Minibinder design against a Chloroflexota histidine kinase

A tryptophan on a β-strand is the landmark of this site on a histidine kinase from Chloroflexota. It sits between a glutamate and a lysine, near a helix that presents leucine, valine and arginine side chains. The structures described here are computed, and every effect on binding is a prediction drawn from the modelled interface, not a measurement.

Target sequence: MSRINLDTKQNISNKKAIDPKEAHVLVVEDNLQNLVLVARLLAFSGIRHYEWKASGWQVLEFATTLPKLDLVLMDIHLPHEDGYEAMRKLKAEARFSGARVVAITADANPSSLKKAQQAGFDGFLGKPIDPDKFPDQIKAILQGQQVWDLGIHAQNNA

Starting minibinder, 66 residues: QLSFYEKLFYDPEFFKELVEILIKAAERGESTDSIRKQVKEIYDQVKDDEKLKELFQEVYKLFFGQ

Structure prediction before any mutation:
């Protein structure tokens, strides 16, 4: 028996911890209500550098204009380029290999979570974003943990 | 649990943050059809409230040129 078995059920990854005050976050979201909510919660979590984009269209091109990029919060249902394609393009670029790309969706169920995980997302948050959980979720993500949360749509699904 | 439109009238920090985000977006030239539609809808909701209209009219002019 090793001491590692005493460290319980945390989703631990190899990504390096990033101080929220130094993290650069991109929010891909075209709904202003959701954008303002997420911006408020990011600020409450200590994030000082965030940008947003209203569609998946040219997300990679926009990302190359940023001084750095550590976390992408990606609404996976976007009008021009879906979030899966945008995530795939970002991860194909070596420059962005250290960035976490976290899926956000109103269609949160076990099937969509498995699809996002298999596609290579680093996490998953169901809408509506829970303001009581989100600050801790962002801090965990920036500390290198993966968060897979169906949100209020998590019901009897195995 | 306030709706978006309730937040416009009853959560002044929400409204202020919305205005600040939109001003920065306009300054950067990020004016998608979706954003412009929502800005117009917000303006239509607040234009009869003298205080909210004053706060939002700069945003409206930035996106619609008036």
């Amino acid at each position: 028996m090793s001491r590692i078995n005493l460290d319980t059920k945390q989703n631990i990854s190899n990504k390096k911890a990033i101080d929220p005050k130094e993290a650069h976050v991109l929010v891909v979201e075209d709904n202003l209500q959701n954008l303002v909510l997420v911006a408020r919660l990011l600020a409450f979590s200590g994030i000082r550098h965030y940008e947003w984009k209203a569609s998946g269209w040219q997300v990679l091109e926009f990302a190359t204009t940023l001084p750095k990029l550590d976390l992408v919060l990606m609404d996976i249902h976007l009008p021009h380029e879906d979030g899966y394609e945008a995530m795939r393009k970002l991860k194909a670029e070596a420059r962005f290999s250290g960035a976490r790309v976290v899926a956000i969706t109103a269609d949160a169920n076990p099937s969509s979570l498995k699809k996002a995980q298999q596609a290579g997302f680093d996490g998953f948050l169901g809408k509506p974003i829970d303001p009581d959980k989100f600050p801790d979720q962002i801090k965990a993500i920036l500390q290198g943990q993966q968060v897979w949360d169906l949100g209020i749509h998590a019901q009897n699904n195995a | 649990q306030l709706s978006f439109y309730e937040k416009l009238f009853y959560d002044p920090e929400f409204f202020k943050e919305l205005v600040e985000i939109l001003i920065k977006a306009a300054e950067r030239g990020e004016s998608t059809d979706s954003i412009r539609k929502q800005v117009k809808e917000i303006y239509d909701q607040v234009k009869d409230d003298e205080k909210l209209k004053e706060l939002f009219q700069e945003v409206y002019k930035l996106f619609f040129g008036q």

The starting binder works mostly through helix 2. Its Phe14, Leu18 and Ile21 surround target Val36, its Leu22 meets target Leu32, and its Ile21 and Ala25 lie against target Trp52. From helix 3, binder Ile35 covers target Leu32, Trp52 and Ala54, while binder Gln38 hydrogen-bonds to the target backbone. Salt bridges join binder Asp11 and Glu17 to target Arg40, and binder Arg28 to target Glu51. All mutations are in the binder, and each variant is built on and compared with the baseline, the best design so far.

The first variant combines Lys24→Arg and Ala26→Ser, and comes out far behind in the prediction. Neither original residue, both in helix 2, has a steady contact with the target, yet the variant cannot be placed on it with confidence. The contacts do not explain the loss, and the starting design remains the baseline.

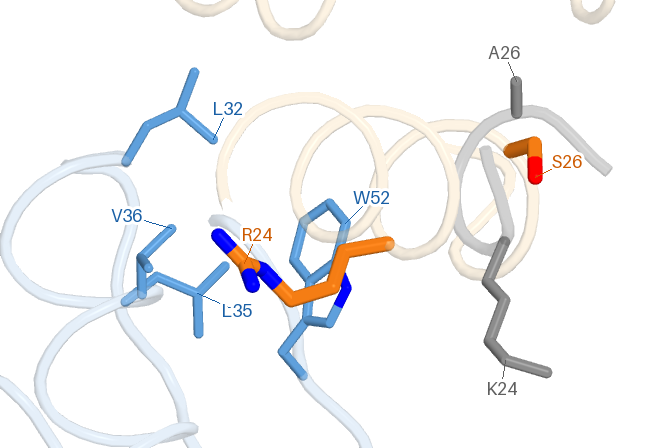
Lys24→Arg and Ala26→Ser laid onto the baseline pose, with old side chains in gray, new ones in orange, and target Leu32, Leu35, Val36 and Trp52 in blue. Here and below, any dashes link polar atoms that lie close in one sampled model; only those that persist from model to model count as bonds in the text.

With Val19→Leu and Arg28→Gln, the design ranks about the same. Both lie in helix 2, where position 19 has no lasting target contact with either side chain. Binder Gln28 gives up the salt bridge to target Glu51 and only grazes that residue and target Trp52, Lys53 and Phe62, which suggests that the bridge is dispensable here. Neither mutation is kept.

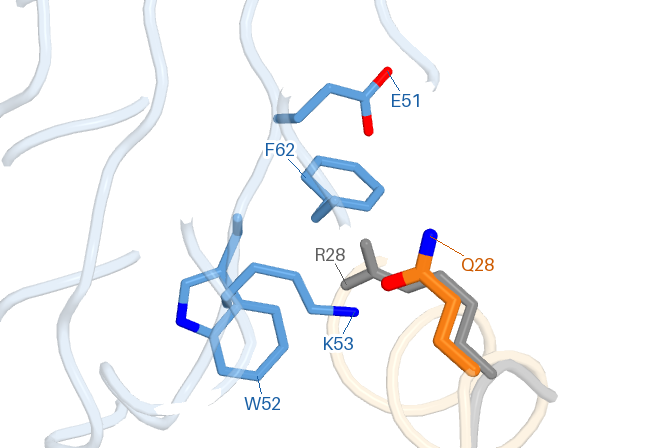
Arg28→Gln near target Glu51, Trp52, Lys53 and Phe62, with the old binder laid onto the new pose.

Phe14→Trp with Gln38→Leu ranks far worse and is dropped. In the baseline, binder Phe14 rests on target Val36 and Arg40, and binder Gln38 hydrogen-bonds to the backbone of target Asp30 and Leu32. Tryptophan needs more room and a leucine side chain cannot form those bonds, so either could be why no reliable binding arrangement emerges.

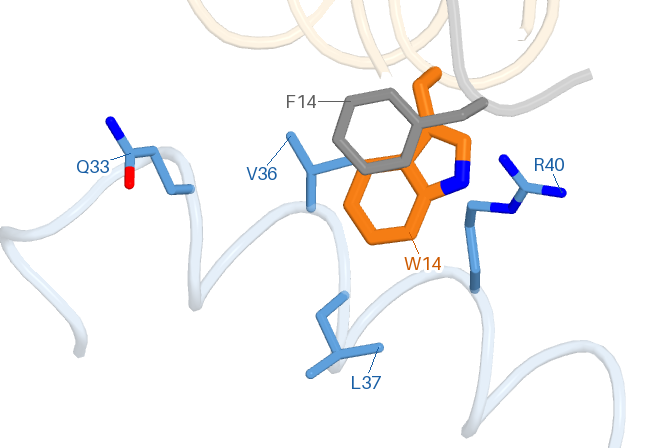
Phe14→Trp beside target Gln33, Val36, Leu37 and Arg40.

Near the N-terminus, Ser3→Val and Phe4→His put the design far behind. Binder Ser3 is a loop residue with no regular target partner, while Phe4 in helix 1 leans on target Gln33. The variant's placement is uncertain, perhaps because the smaller, more polar histidine replaces that contact poorly, though the valine may also matter. The baseline stands.

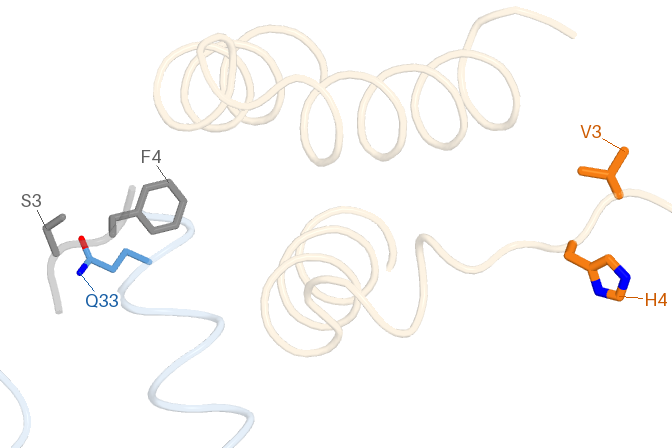
Phe4→His and Ser3→Val laid onto the baseline pose, with target Gln33.

The variant carrying Glu30→Met and Ile42→Phe also ranks far worse. Binder Glu30, in the loop between helices 2 and 3, has no steady target contact in this baseline, and Ile42 in helix 3 only brushes target Leu32. Such slight contacts do not account for the loss of a credible complex. Both mutations are discarded.

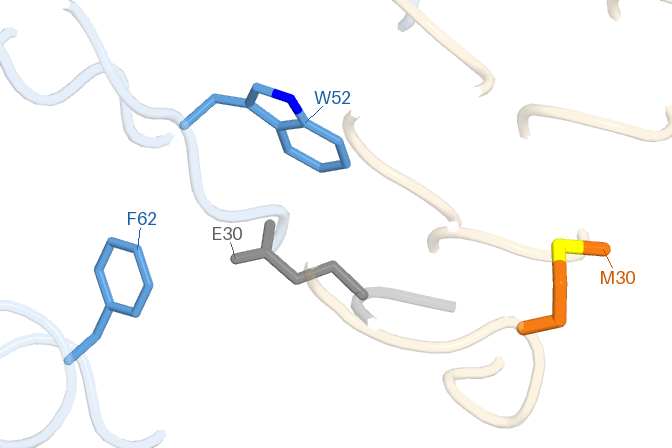
Glu30→Met laid onto the baseline pose near target Trp52 and Phe62.

Arg28→His together with Glu30→Phe comes out far behind. Binder His28 loses the salt bridge to target Glu51 but lies against target Trp52 and hydrogen-bonds to the target backbone at Trp52 and Ala54. Binder Phe30 settles onto target Asp30, Leu32, Trp52 and Ala54. However, the binder shifts, pulling its Phe4 off target Gln33 and its Ile35 off target Leu32 and Ala54. The new contacts seem to displace existing ones, and the pair is not kept.

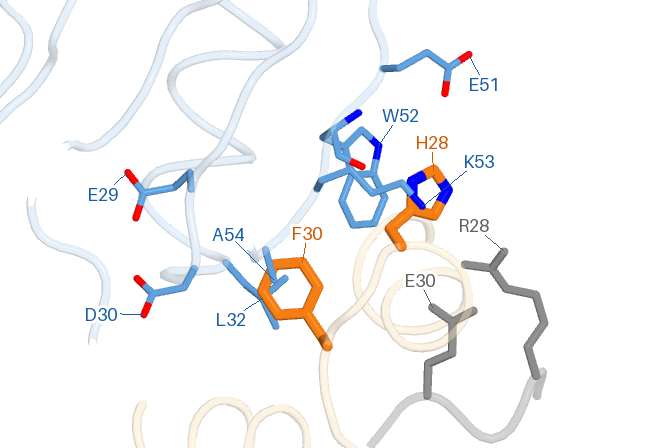
Glu30→Phe and Arg28→His among target Asp30, Leu32, Glu51, Trp52 and Ala54, with the old binder laid onto the new pose.

At the same positions, Arg28→Asn and Glu30→Asp rank far worse, leaving the baseline unchanged. Both side chains get shorter, and asparagine cannot reproduce the salt bridge to target Glu51. Since glutamine is tolerated at binder position 28, lost charge alone is an unlikely reason for the poorly defined complex. Reduced reach or a changed loop shape may contribute.

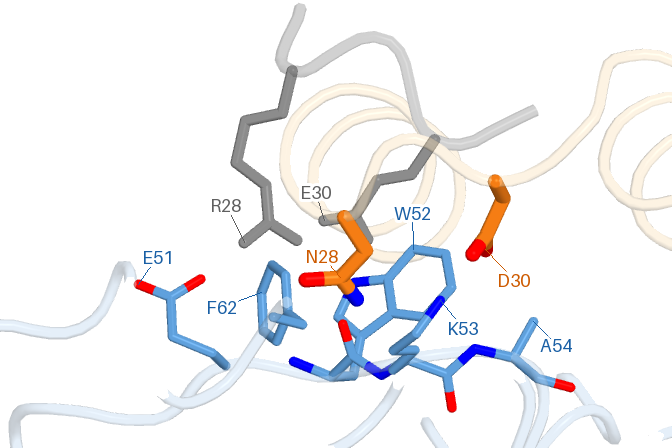
Arg28→Asn and Glu30→Asp laid onto the baseline pose near target Glu51, Trp52, Lys53, Ala54 and Phe62.

Leu18→Val plus Gln38→Val falls far behind and is set aside. The prediction finds no dependable fit. Valine may be too short to reach target Val36 as binder Leu18 does, and it lacks the amide through which binder Gln38 holds the target backbone. Its β-branched shape also tends to suit helices less well.

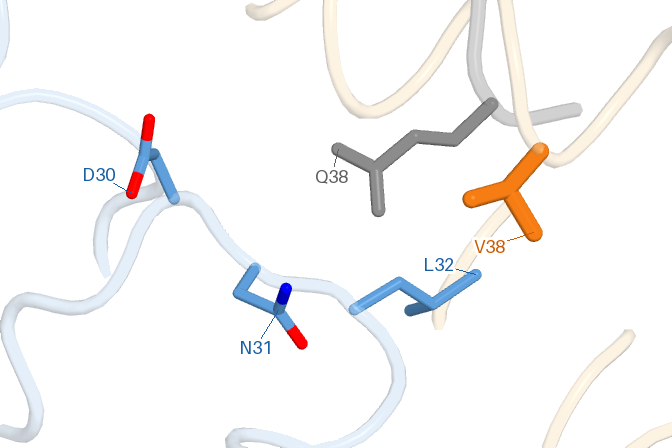
Gln38→Val beside target Asp30, Asn31 and Leu32.

Pairing Lys7→Phe with Arg28→His gives a design that ranks far worse. Binder Lys7 in helix 1 has no persistent target contact, so the only established interaction at stake is the bridge from binder Arg28 to target Glu51. With the variant's position unresolved, the two effects cannot be separated, and neither mutation goes forward.

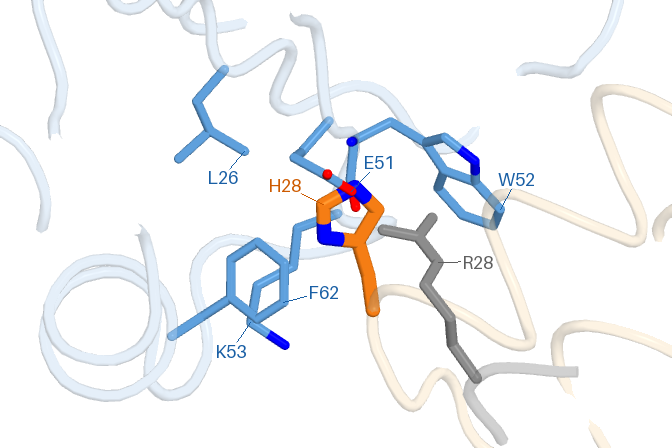
Arg28→His laid onto the baseline pose near target Glu51, Trp52, Lys53 and Phe62.

Lys24→Arg with Ala25→Leu comes out ahead in the prediction. Where the lysine had no steady partner, binder Arg24 forms a salt bridge with target Glu51 and lies against target Trp52, as suits a flat, charged guanidinium group. Binder Leu25 trades alanine's packing on Trp52 for light contact with target Leu32, Leu35, Trp52 and Ala54. The arginine's contacts are a plausible source of the gain, but the same mutation falls far behind alongside Ala26→Ser, so its partner matters. This variant becomes the baseline.

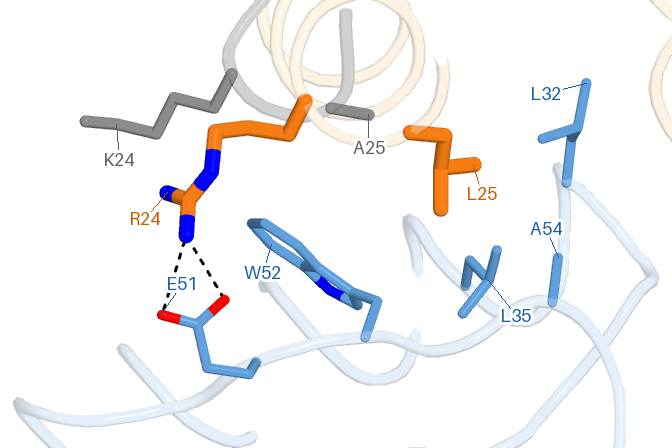
Ala25→Leu and Lys24→Arg with target Leu32, Leu35, Glu51, Trp52 and Ala54.

On that baseline, Arg28→Gln and Gln57→Ile rank far worse. Binder Arg28 now bridges to target Glu51, hydrogen-bonds to the backbone of target Trp52 and touches target Phe62, so there may be more to lose. Binder Gln57 in helix 4 has no regular target contact, though isoleucine there could affect the fold. The variant has no convincing docked position and is dropped.

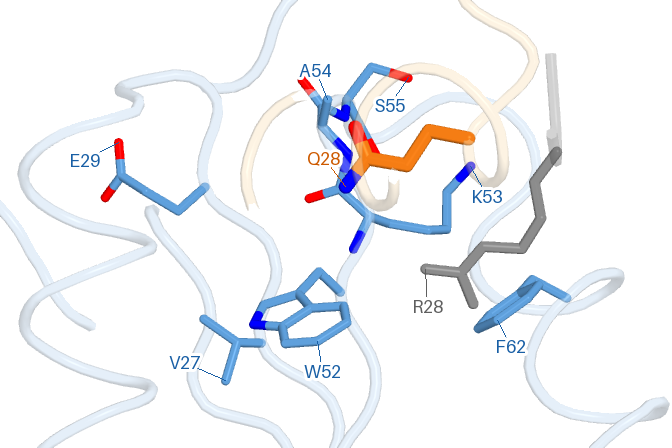
Arg28→Gln laid onto the baseline pose near target Trp52, Lys53, Ala54, Ser55 and Phe62.

Ile21→Val and Leu25→Asn leave the design far behind. Binder Ile21 spans target Leu35, Val36 and Trp52, with binder Leu25 one helical turn away at the edge of the same patch. Shortening one and making the other polar probably erodes this hydrophobic center, although the variant yields no trustworthy structure of the complex to check. The baseline is retained.

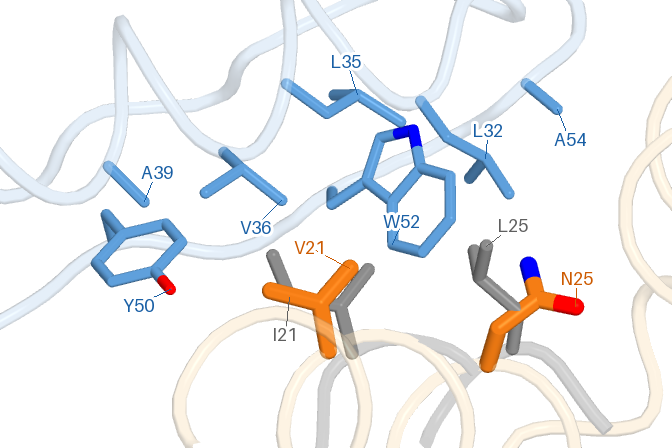
Ile21→Val and Leu25→Asn facing target Leu32, Leu35, Val36 and Trp52.

Arg28→Gln with Glu54→Lys comes out roughly level with the baseline. Binder Gln28 still touches target Phe62 but loses the bonds to target Glu51 and Trp52, while binder position 54 in helix 4 makes no steady contact either way. Those bonds appear expendable, which casts suspicion on Gln57→Ile in the earlier pairing. This variant is not adopted.

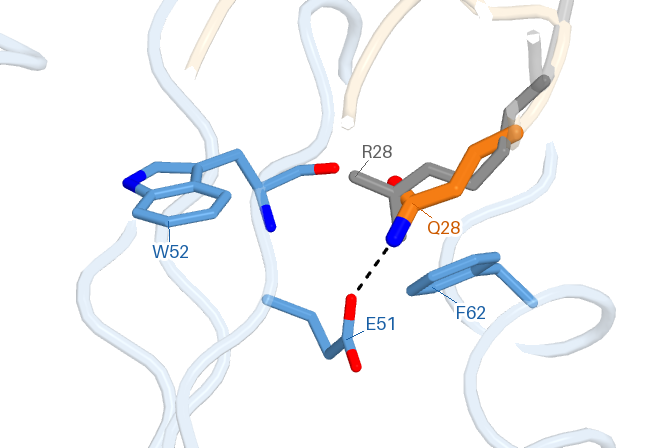
Arg28→Gln beside target Glu51, Trp52 and Phe62.

With Lys7→Gln and Glu17→Ile, the design ranks better. In the baseline, binder Glu17 lies against target Val36 and no longer forms its original salt bridge. Ile17 covers both target Val36 and Arg40, and a nonpolar side chain plausibly suits the valine and the arginine's aliphatic stem. Binder Gln7 skims target Gln33, as the lysine did, and now target Arg40 as well. The gain comes despite binder Phe14 leaving target Arg40 and binder Arg24 leaving target Trp52. Neither mutation is tested alone, and both join the baseline.

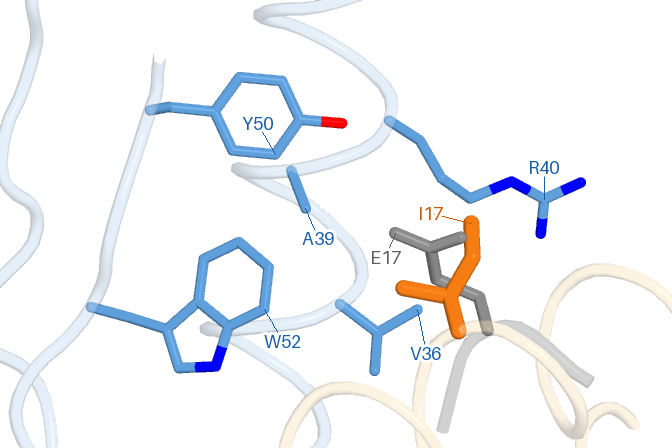
Glu17→Ile with target Val36, Ala39, Arg40, Tyr50 and Trp52.

Asp11→Glu combined with Gln38→Lys ranks far worse and is discarded. Binder Asp11, in the loop before helix 2, pairs with target Arg40, and glutamate keeps that charge but moves it outward. Lysine lacks the amide that binder Gln38 presents to the target backbone. Either mismatch could explain why the prediction cannot seat the binder reliably.

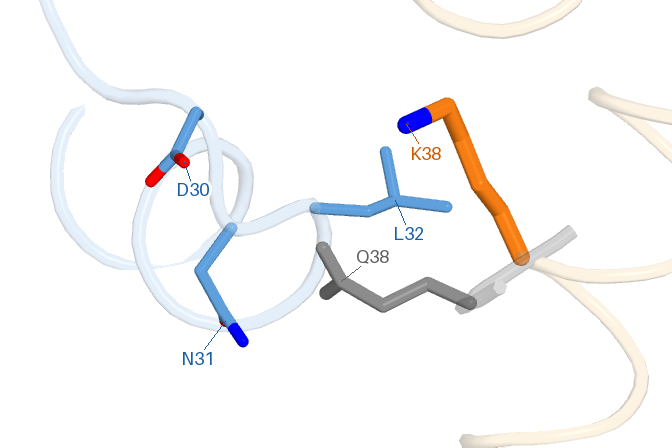
Gln38→Lys beside target Asp30, Asn31 and Leu32.

Glu30→Leu and Gln38→Arg come out far behind. In this baseline, binder Glu30 forms a salt bridge with target Lys53 and a hydrogen bond to the backbone of target Ala54, whereas leucine merely rests on target Lys53 and Phe62. Binder Arg38 stays against target Leu32 but loses glutamine's backbone bonds. Hydrogen bonds from binder Arg28 to target Trp52 and from binder Ser34 to target Asp30 also vanish. Packing apparently cannot replace this polar network, and the baseline stands.

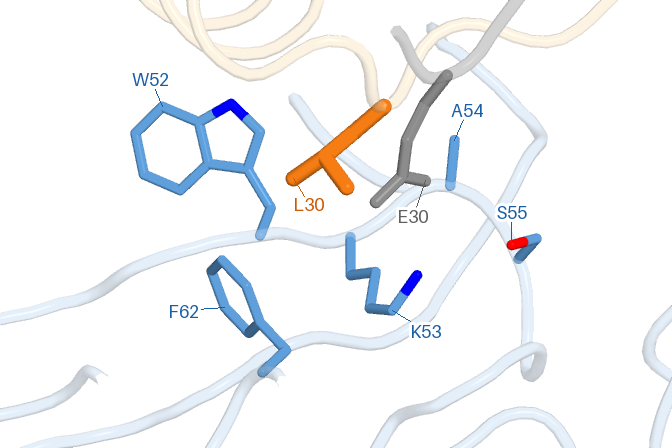
Glu30→Leu with target Trp52, Lys53, Ala54, Ser55 and Phe62.

The variant with Asp11→Gly and Glu13→Met ranks far worse and is not kept. Both original residues meet target Arg40, binder Asp11 through a salt bridge and binder Glu13 through packing from helix 2. Removing two acids beside that arginine, and perhaps loosening the loop with glycine, may be why no well-defined complex is predicted.

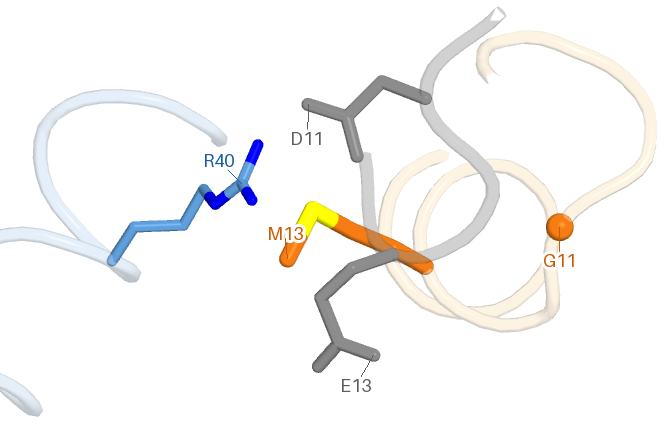
Glu13→Met and Asp11→Gly laid onto the baseline pose beside target Arg40.

Arg28→Gln paired with Leu55→Glu comes out ahead. Binder Gln28 keeps arginine's hydrogen bond to the backbone of target Trp52 and its contact with target Phe62, and adds a hydrogen bond to target Glu51. Binder Arg24 exchanges its bridge to target Glu51 for contact with target Trp52, and binder Glu30 gains a bond to the backbone of target Ser55. Binder position 55, in helix 4, has no steady target contact before or after. Since Arg28→Gln brings no gain in its other pairings, the improvement may depend on the changed baseline or an indirect effect of Leu55→Glu. Both are kept.

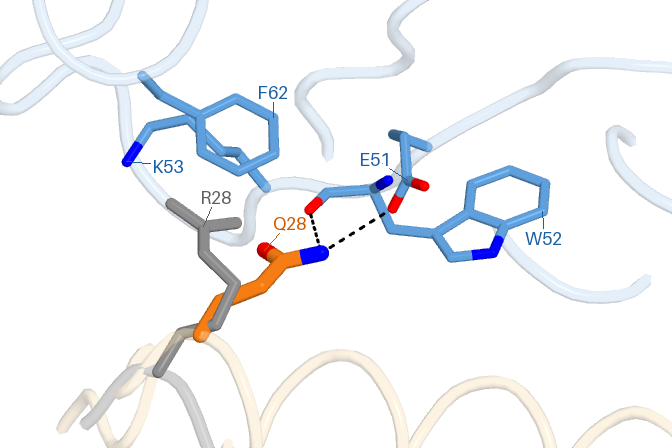
Arg28→Gln with target Glu51, Trp52, Lys53 and Phe62.

This variant is the best overall. It carries Lys7→Gln, Glu17→Ile, Lys24→Arg, Ala25→Leu, Arg28→Gln and Leu55→Glu, ranks far better than the starting design, and has a confidently predicted interface.

Final sequence: QLSFYEQLFYDPEFFKILVEILIRLAEQGESTDSIRKQVKEIYDQVKDDEKLKEEFQEVYKLFFGQ

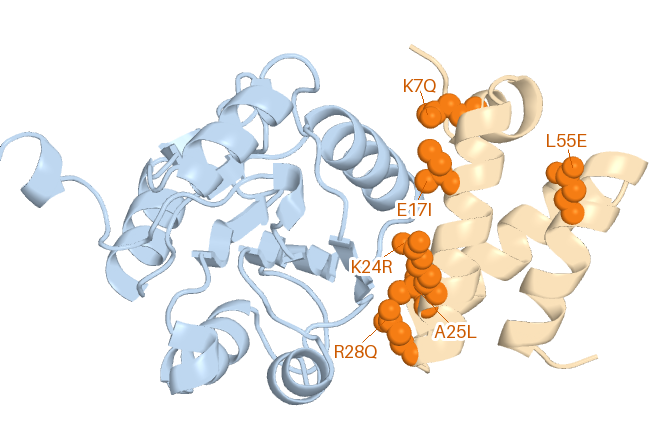
The final complex, with the target in pale blue, the binder in pale orange and side chains that differ from the start as orange spheres.

Against this target, the predictions favor a hydrophobic helix face over target Leu32, Leu35, Val36 and Trp52. The binder supplies an aromatic Phe14 and aliphatic Ile17, Leu18, Ile21, Leu22 and Leu25, supported by its Ile35 and by its Phe4 on target Gln33. Around that center they favor polar side chains of suitable length: binder Asp11 for target Arg40, binder Glu30 for target Lys53 and the adjoining backbone, and binder Ser34 and Gln38 for the stretch around target Asp30. Binder Arg24 can lie on target Trp52, and either arginine or glutamine can serve at binder position 28, depending on context.

The predictions disfavor replacing binder Asp11, Glu30 or Gln38, even with a like charge in the case of the acids. They also disfavor shrinking the hydrophobic face or making it polar, enlarging binder Phe14, and placing histidine or asparagine at binder position 28. Every variant changes two residues, so these preferences are inferred from pairs. Taken together, they argue against added packing that costs the hydrogen bonds at the rim or shifts the binder off its existing contacts.